Student: The target is a peptidyl-prolyl cis-trans isomerase, and the binder is a small designed protein.
Target sequence: MDLPPNWVTRHSRTYNKEYYFNTVTKESRWDPPAADNERVRASHLLVKHKDSRRPSSWREENITRSKEEALEILEEYQRKIEDGKETLSALATNFSDCSSAKRGGDLGYFERGQMQKPFEEAAFALQVGELSKPVWTDSGVHLILRTA
Starting binder: DELEALREFILAAIEASEEYRREFSRLSERAREQLVANIMGFSDVRAAFREYRINPENLEEFRRILFEKYLDKDIIDMYEDEEQ

The two are predicted to dock like this:
């Protein structure tokens, strides 16, 4: 099968296996690339709670707040963004419990089948520039901004 | 080439760390591929890798950048786990 433009085959020494690589986007895949795959780019702000999968972050070694408190905190950030007072990127940089805070919450591009399902479903439902309602995953509660 | 070498370095670094190997292996194959692709897309990662290759004594700093900024467990947790 002929590869789409900018795709080549490569060999992974680590896995001893052939893969497909896009020399422009840096994307790699084990299965042959399709000409067009639906994908989005999104940023997020995560507030963790004591029952999160990993209740620790760069901000706080032991997170003790409840799920309800986490949601209240996140909803305040949501209001600030919706009121035009803050951006998701600025709030994520300072307050997100995810290490993506170092990139303003930017998680990069993804296709369906790559991210945690509740996160994926919310992100793909957004228009570019749209902010999600609160979204729960095992990590905690998120605001998601679709950026592409 | 340089990008292929970077990809292999990232994968090898993950495999060499018991903790991160365990976390990374939890992900679906497609999720693992996308995580690595996103890491390679950051210009500061590529710049740091180039510096390491020019000056091999910078290996520890490059590994620090990878694990502290891009391969953190919080980021890995955002990706889809392999079905059980």
């Amino acid at each position: 099968m002929d590869l789409p433009p900018n795709w080549v085959t490569r060999h992974s020494r680590t896995y001893n296996k052939e893969y497909y690589f896009n020399t422009v986007t840096k994307e790699s895949r084990w299965d042959p690339p399709a000409a067009d795959n639906e994908r989005v780019r999104a940023s997020h702000l995560l507030v963790k709670h004591k029952d999160s999968r990993r209740p620790s972050s760069w901000r706080e070694e032991n997170i003790t707040r409840s799920k309800e408190e986490a949601l209240e905190i996140l909803e305040e950030y949501q209001r600030k963004i919706e009121d035009g007072k803050e951006t998701l990127s600025a709030l994520a940089t300072n307050f997100s419990d995810c290490s993506s805070a170092k990139r303003g919450g930017d998680l990069g591009y993804f296709e369906r089948g790559q991210m945690q399902k509740p996160f994926e479903e919310a992100a793909f439902a957004l228009q570019v520039g749209e902010l999600s309602k609160p979204v729960w995953t095992d990590s905690g509660v998120h605001l998601i901004l679709r950026t592409a | 080439d340089e990008l292929e070498a970077l990809r292999e370095f990232i994968l090898a670094a993950i495999e060499a760390s018991e903790e991160y190997r365990r976390e990374f292996s939890r992900l679906s194959e497609r999720a693992r591929e996308q995580l690595v692709a996103n890491i390679m897309g950051f210009s500061d990662v590529r710049a740091a890798f180039r510096e390491y290759r020019i000056n091999p004594e910078n290996l520890e700093e490059f590994r620090r950048i990878l694990f502290e900024k891009y391969l953190d467990k919080d980021i890995i947790d955002m990706y889809e786990d392999e079905e059980q």
Structures and outcomes alike are computed, not measured: every effect described here rests on how a structure prediction model scores the interface. The first step tries the substitution E80L, in the loop that ends the binder. How does it compare with the current lead, the starting design?

Tutor: It is about as likely to bind as before, by the model, so the starting design stays the current lead. Glu80 pairs with the target's Gln114 backbone to backbone, and its side chain lies against Gln114 and Met115. Leu80 keeps the backbone pairing but loses that side-chain contact. Since the backbone does the lasting work, the side chain probably matters little here.

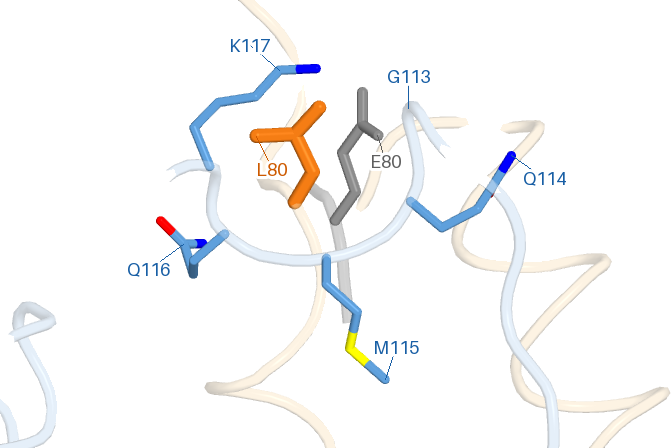
Close-up of E80L, with the old side chain in gray, the new one in orange and the target's Gly113, Gln114, Met115, Gln116 and Lys117 in blue. These views use one predicted model apiece and draw its polar contacts as dashes; only those that persist from model to model count as bonds in the text.

Student: Next is I75E, in the binder's last helix. What does the model make of it?

Tutor: This is a poorer predicted binder, and it is not kept. Ile75 only grazes the target's Cys98, Ser99 and Ser100. Glu75 gains far more on paper: a hydrogen bond to the backbone of Ser100, packing on that residue and a salt bridge with the target's Arg103. The contacts therefore don't explain the loss.

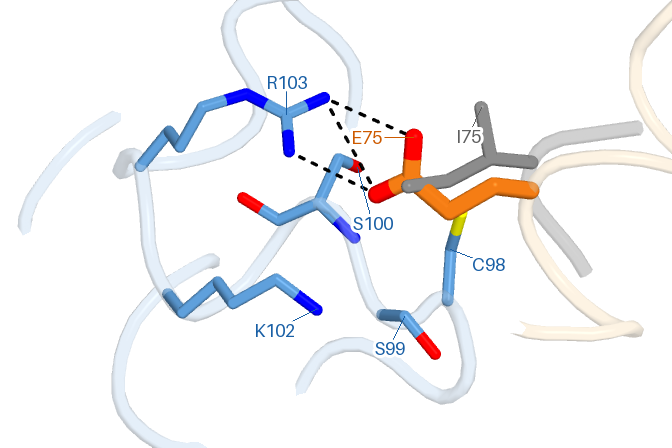
Close-up of I75E beside the target's Cys98, Ser99, Ser100, Lys102 and Arg103.

Student: The following step is E29V, at the start of the binder's third helix. Does it change the prediction?

Tutor: Hardly at all: the two designs are level, by the model, and the lead stays as it was. Glu29 forms a salt bridge with the target's Lys17, and it hydrogen-bonds to and packs against Trp30. Val29 has no charge to offer Lys17 and makes only slight contact with Trp30. Presumably those polar contacts at the edge add little to the predicted binding.

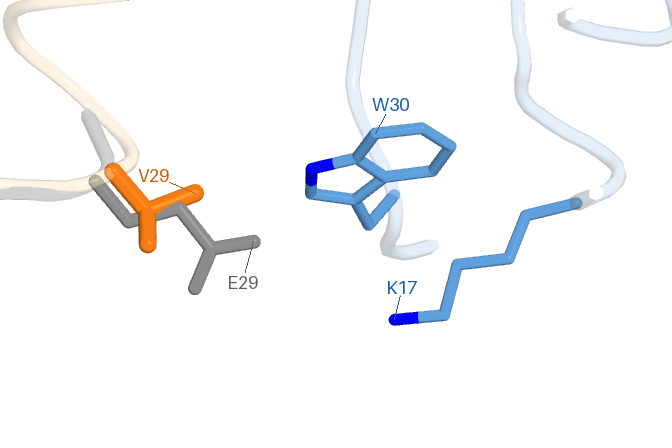
Close-up of E29V beside the target's Lys17 and Trp30.

Student: Now D77H, back in the last helix. How does that fare?

Tutor: It comes out even with the current lead as a predicted binder, so it isn't adopted. Asp77 makes salt bridges with the target's Arg53 and Arg54, and its backbone hydrogen-bonds to Gln116. His77 still packs on both arginines but loses the salt bridges and the backbone bond. Meanwhile the binder's Asp72 and Asp74 each pick up a salt bridge with Arg54, which may make up for the lost charge.

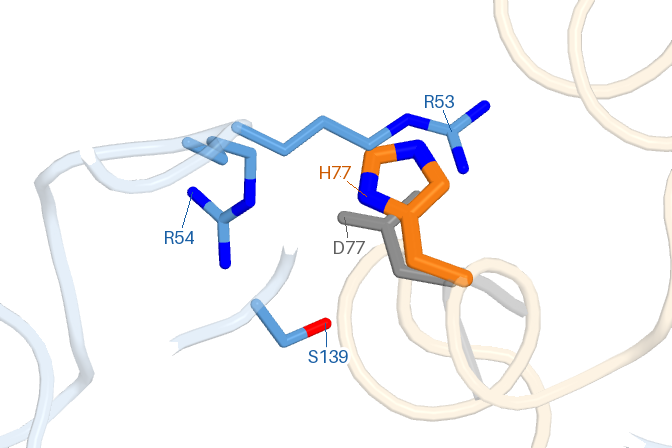
Close-up of D77H beside the target's Arg53, Arg54 and Ser139.

Student: One residue along in the same helix, the substitution is M78S. What happens?

Tutor: The design becomes far less likely to bind, by the model, and is dropped. Met78 reaches the target's His44, Leu107, Phe119 and His142, and pairs backbone to backbone with Gln116. With Ser78, the model can no longer settle on a placement it trusts. A likely reason is that serine is too small and too polar to replace methionine's broad nonpolar contact.

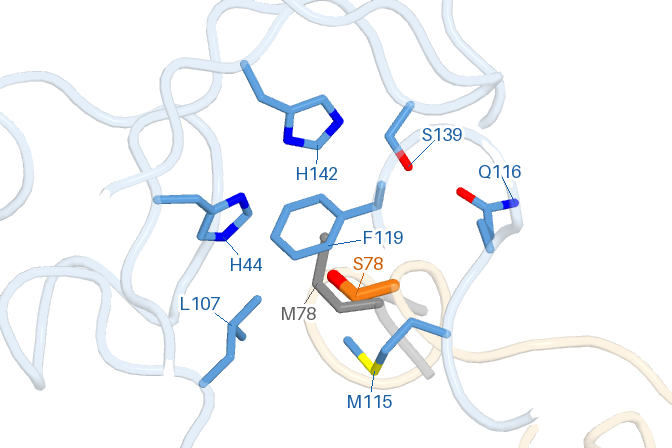
Close-up of M78S beside the target's His44, Leu107, Met115, Gln116, Phe119, Ser139 and His142.

Student: The next step is N38Q, in the third helix. Same chemical group, longer side chain. Better or not?

Tutor: It is a poorer predicted binder, so Asn38 stays. Asn38 hydrogen-bonds to the backbone of the target's Leu107 and Tyr109 and packs on Gly108. Gln38 keeps both hydrogen bonds but loses the packing, and several contacts made by the first helix disappear too. The extra length may simply fit less well beside Gly108.

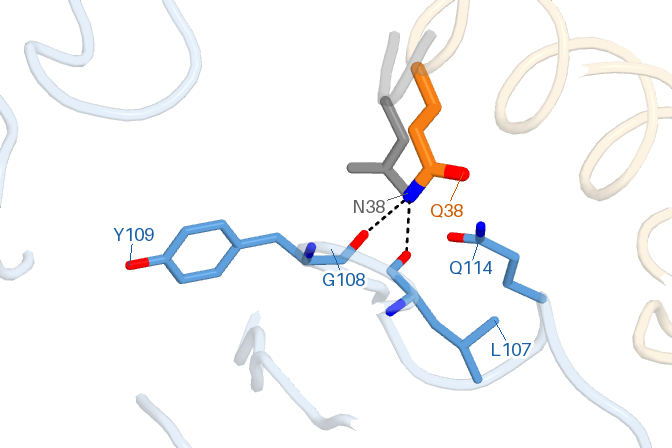
Close-up of N38Q beside the target's Leu107, Gly108, Tyr109 and Gln114.

Student: Then comes F42Y, in the loop after the third helix. What is the verdict?

Tutor: By the model, this design is more likely to bind, and F42Y is carried forward in the new current lead. Phe42 packs on the target's Arg103. Tyr42 keeps that packing and adds hydrogen bonds to Arg103 and Asp106. The gain plausibly comes from tyrosine's hydroxyl, which gives an aromatic ring something polar to offer two charged neighbors.

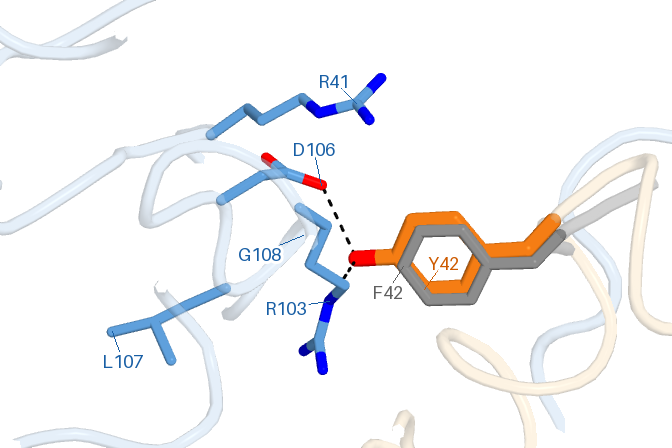
Close-up of F42Y beside the target's Arg41, Arg103, Asp106, Leu107 and Gly108.

Student: With Tyr42 in place, the step is R7T, in the first helix. Does it matter?

Tutor: Not noticeably; the prediction is much the same, and the lead is unchanged. Arg7 packs on the target's Tyr19 and Ser28 and hydrogen-bonds to Ser28. Thr7 holds no steady contact, and neighboring Leu3 and Glu4 lose some of theirs, including a salt bridge with the target's Arg10. This end of the first helix seems to contribute little to the predicted binding.

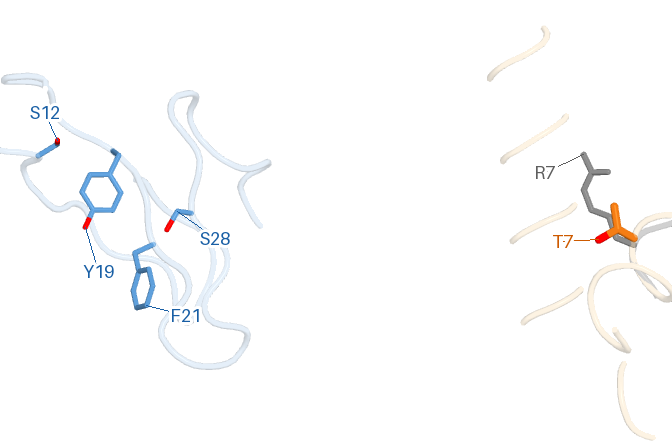
Close-up of R7T beside the target's Ser12, Tyr19, Phe21 and Ser28.

Student: Q34T is next, in the middle of the third helix. What does a shorter polar side chain do there?

Tutor: It makes a better predicted binder, and Q34T joins F42Y in the current lead. Gln34 hydrogen-bonds to the backbone of the target's Tyr109 and packs on Tyr109, Phe110 and Gln114. Thr34 gives up the first two residues, keeps its packing on Gln114 and gains a hydrogen bond to it. With fewer contacts overall, the gain isn't clearly explained, though a compact side chain may suit this spot.

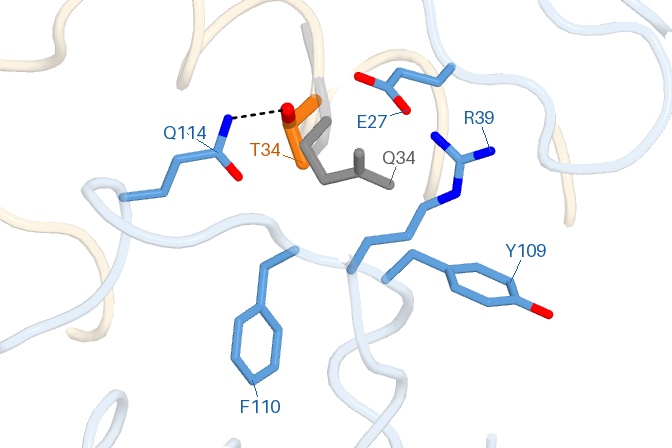
Close-up of Q34T beside the target's Glu27, Arg39, Tyr109, Phe110 and Gln114.

Student: The next substitution is D72L, in the loop just before the last helix. How does it do?

Tutor: Less well: it is less likely to bind, by the model, and Asp72 remains. Asp72 both hydrogen-bonds to and packs on the target's Ser99. Leu72 still packs there but cannot form the hydrogen bond. Leaving a polar serine without its partner is a reasonable explanation.

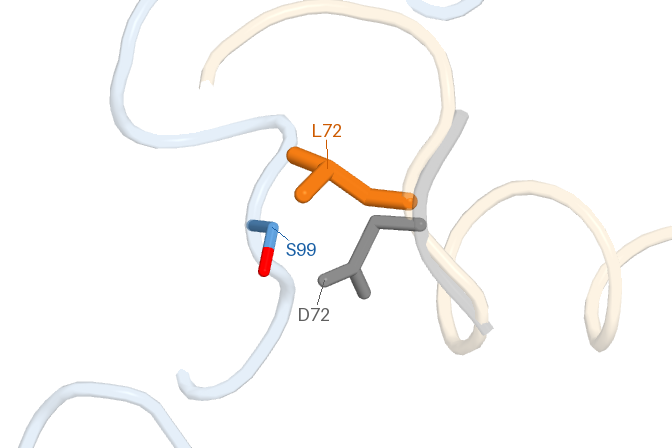
Close-up of D72L beside the target's Ser99.

Student: The same position is tried again, this time as D72S. What changes?

Tutor: Now the design is a better predicted binder, and D72S is carried forward. Ser72 keeps the hydrogen bond to the target's Ser99, though it no longer packs on it. Taken with the leucine result, this suggests that the polar contact counts here and the negative charge does not. Why serine should beat aspartate, the contacts don't show.

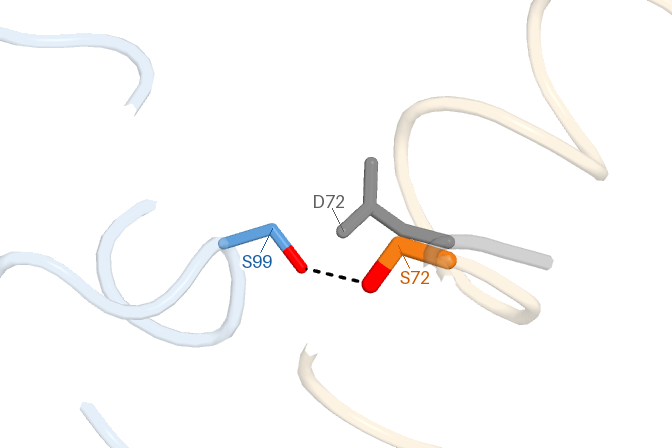
Close-up of D72S beside the target's Ser99.

Student: E80L returns, now on the updated lead. Does the new background alter the answer?

Tutor: No, it is again a match for the current lead, by the model, and Glu80 stays. In this lead Glu80 has only its backbone pairing with the target's Gln114. Leu80 keeps that and adds packing on Gln114, Met115 and Gln116. Even the extra contact brings no predicted gain, which again suggests that the side chain has little influence.

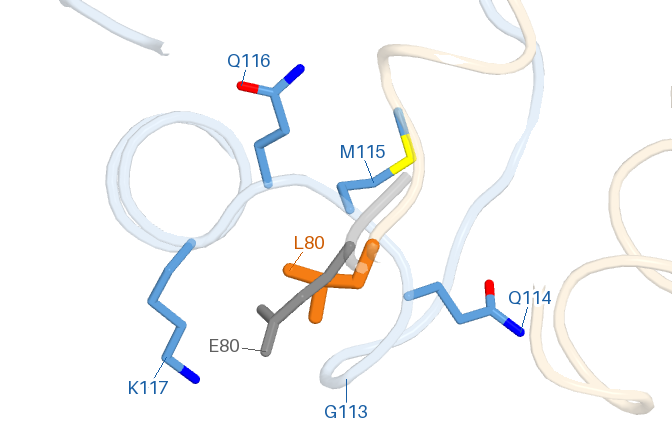
Close-up of E80L on the updated lead, beside the target's Gly113, Gln114, Met115, Gln116 and Lys117.

Student: I75E is also repeated on this lead. Same question.

Tutor: It is once more the poorer predicted binder, and Ile75 is retained. Ile75 packs on the target's Ser100. Glu75 does too, while adding hydrogen bonds to Ser99 and to the backbone of Ser100, and a salt bridge with Arg103. Twice, then, added polar contacts accompany a worse prediction, and the contacts leave the reason open.

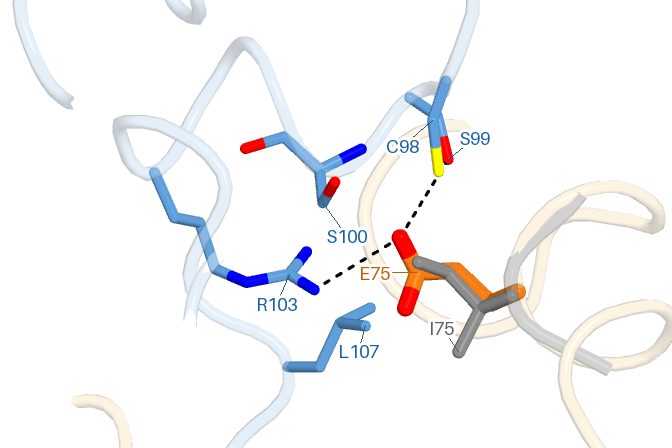
Close-up of I75E on the updated lead, beside the target's Cys98, Ser99, Ser100, Arg103 and Leu107.

Student: The next step is E33K, in the third helix, which reverses a charge. What follows?

Tutor: A far poorer predicted binder, so Glu33 stays. Glu33 packs on the target's Ser28 and Arg29 and hydrogen-bonds to the backbone of Trp30. Lys33 keeps none of this, and the whole binder shifts in its predicted pose. A positive charge facing Arg29 is a likely cause.

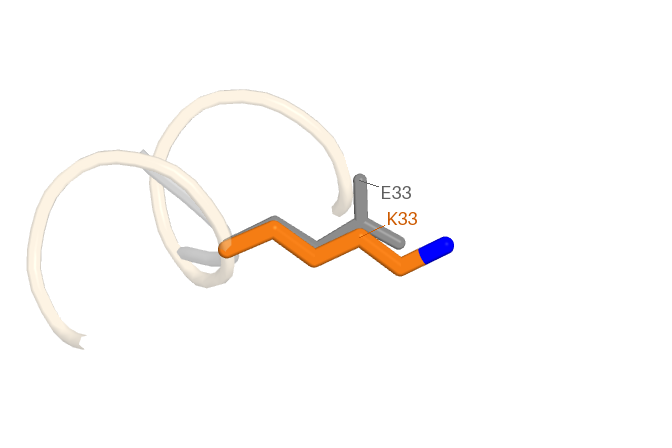
Close-up of E33K, with the old binder laid onto the new pose and no target residue near enough to be drawn.

Student: Now K73L, at the start of the last helix. Does it help or hurt?

Tutor: It helps: the design is more likely to bind, by the model, and K73L enters the current lead. Lys73 packs on the target's Arg54, although both are positively charged. Leu73 keeps the packing without the clash of charge, which probably accounts for the gain. A salt bridge between the binder's Asp81 and the target's Arg53 is lost along the way.

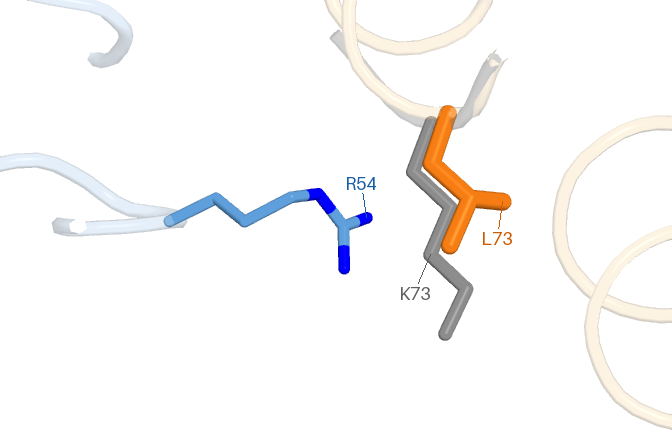
Close-up of K73L beside the target's Arg54.

Student: Position 33 comes up again, as E33Q. Where does that land?

Tutor: On a par with the current lead as a predicted binder, so Glu33 is kept. Glu33 has its hydrogen bond to the backbone of the target's Trp30, but sits near Asp31, which is also negative. Gln33 keeps that bond and packs on Trp30 and Asp31 instead of Ser28 and Arg29. Set beside the lysine result, this suggests that a negative charge isn't essential here, while a positive one is harmful.

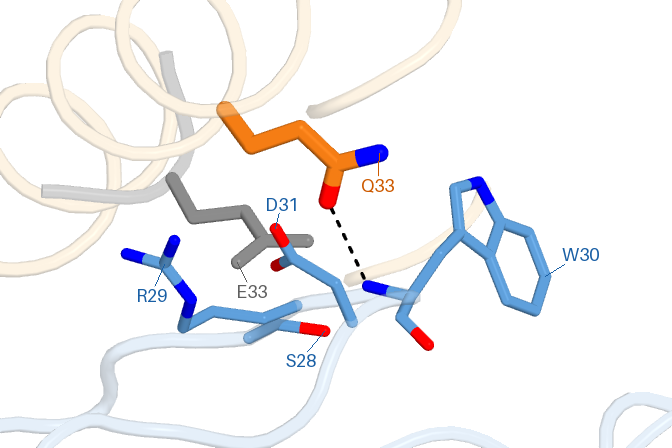
Close-up of E33Q beside the target's Ser28, Arg29, Trp30 and Asp31.

Student: Which design is the best overall, then?

Tutor: The current lead, which is the starting design with F42Y, Q34T, D72S and K73L. It is a far better predicted binder than the start.
Final binder: DELEALREFILAAIEASEEYRREFSRLSERARETLVANIMGYSDVRAAFREYRINPENLEEFRRILFEKYLSLDIIDMYEDEEQ

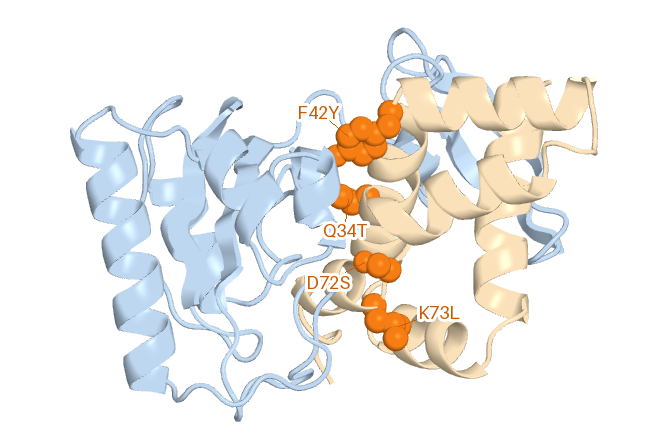
The whole final complex, with the target in pale blue, the binder in pale orange and the side chains that differ from the start as orange spheres.

Student: So what does this target want from a binder?

Tutor: The predictions favor a large nonpolar side chain at position 78, where methionine meets His44, Leu107, Phe119 and His142; a small polar one there is the costliest kind of change. Position 33 needs a side chain that can hydrogen-bond to the backbone of Trp30: glutamate and glutamine do equally well, but lysine should be avoided beside Arg29. At 42, an aromatic ring with a hydroxyl suits Arg103 and Asp106. At 72, a small polar residue suits Ser99, and leucine does not. At 73, near Arg54, uncharged leucine is favored over lysine.

Other preferences are clear in outcome but less so in cause: threonine over glutamine at 34, asparagine over glutamine at 38, and isoleucine over glutamate at 75. Positions 7, 29, 77 and 80 tolerate the substitutions tried, even where contacts vanish. The broader lesson is that counting contacts is a poor guide: glutamate at 75 gains several and is still predicted to do worse.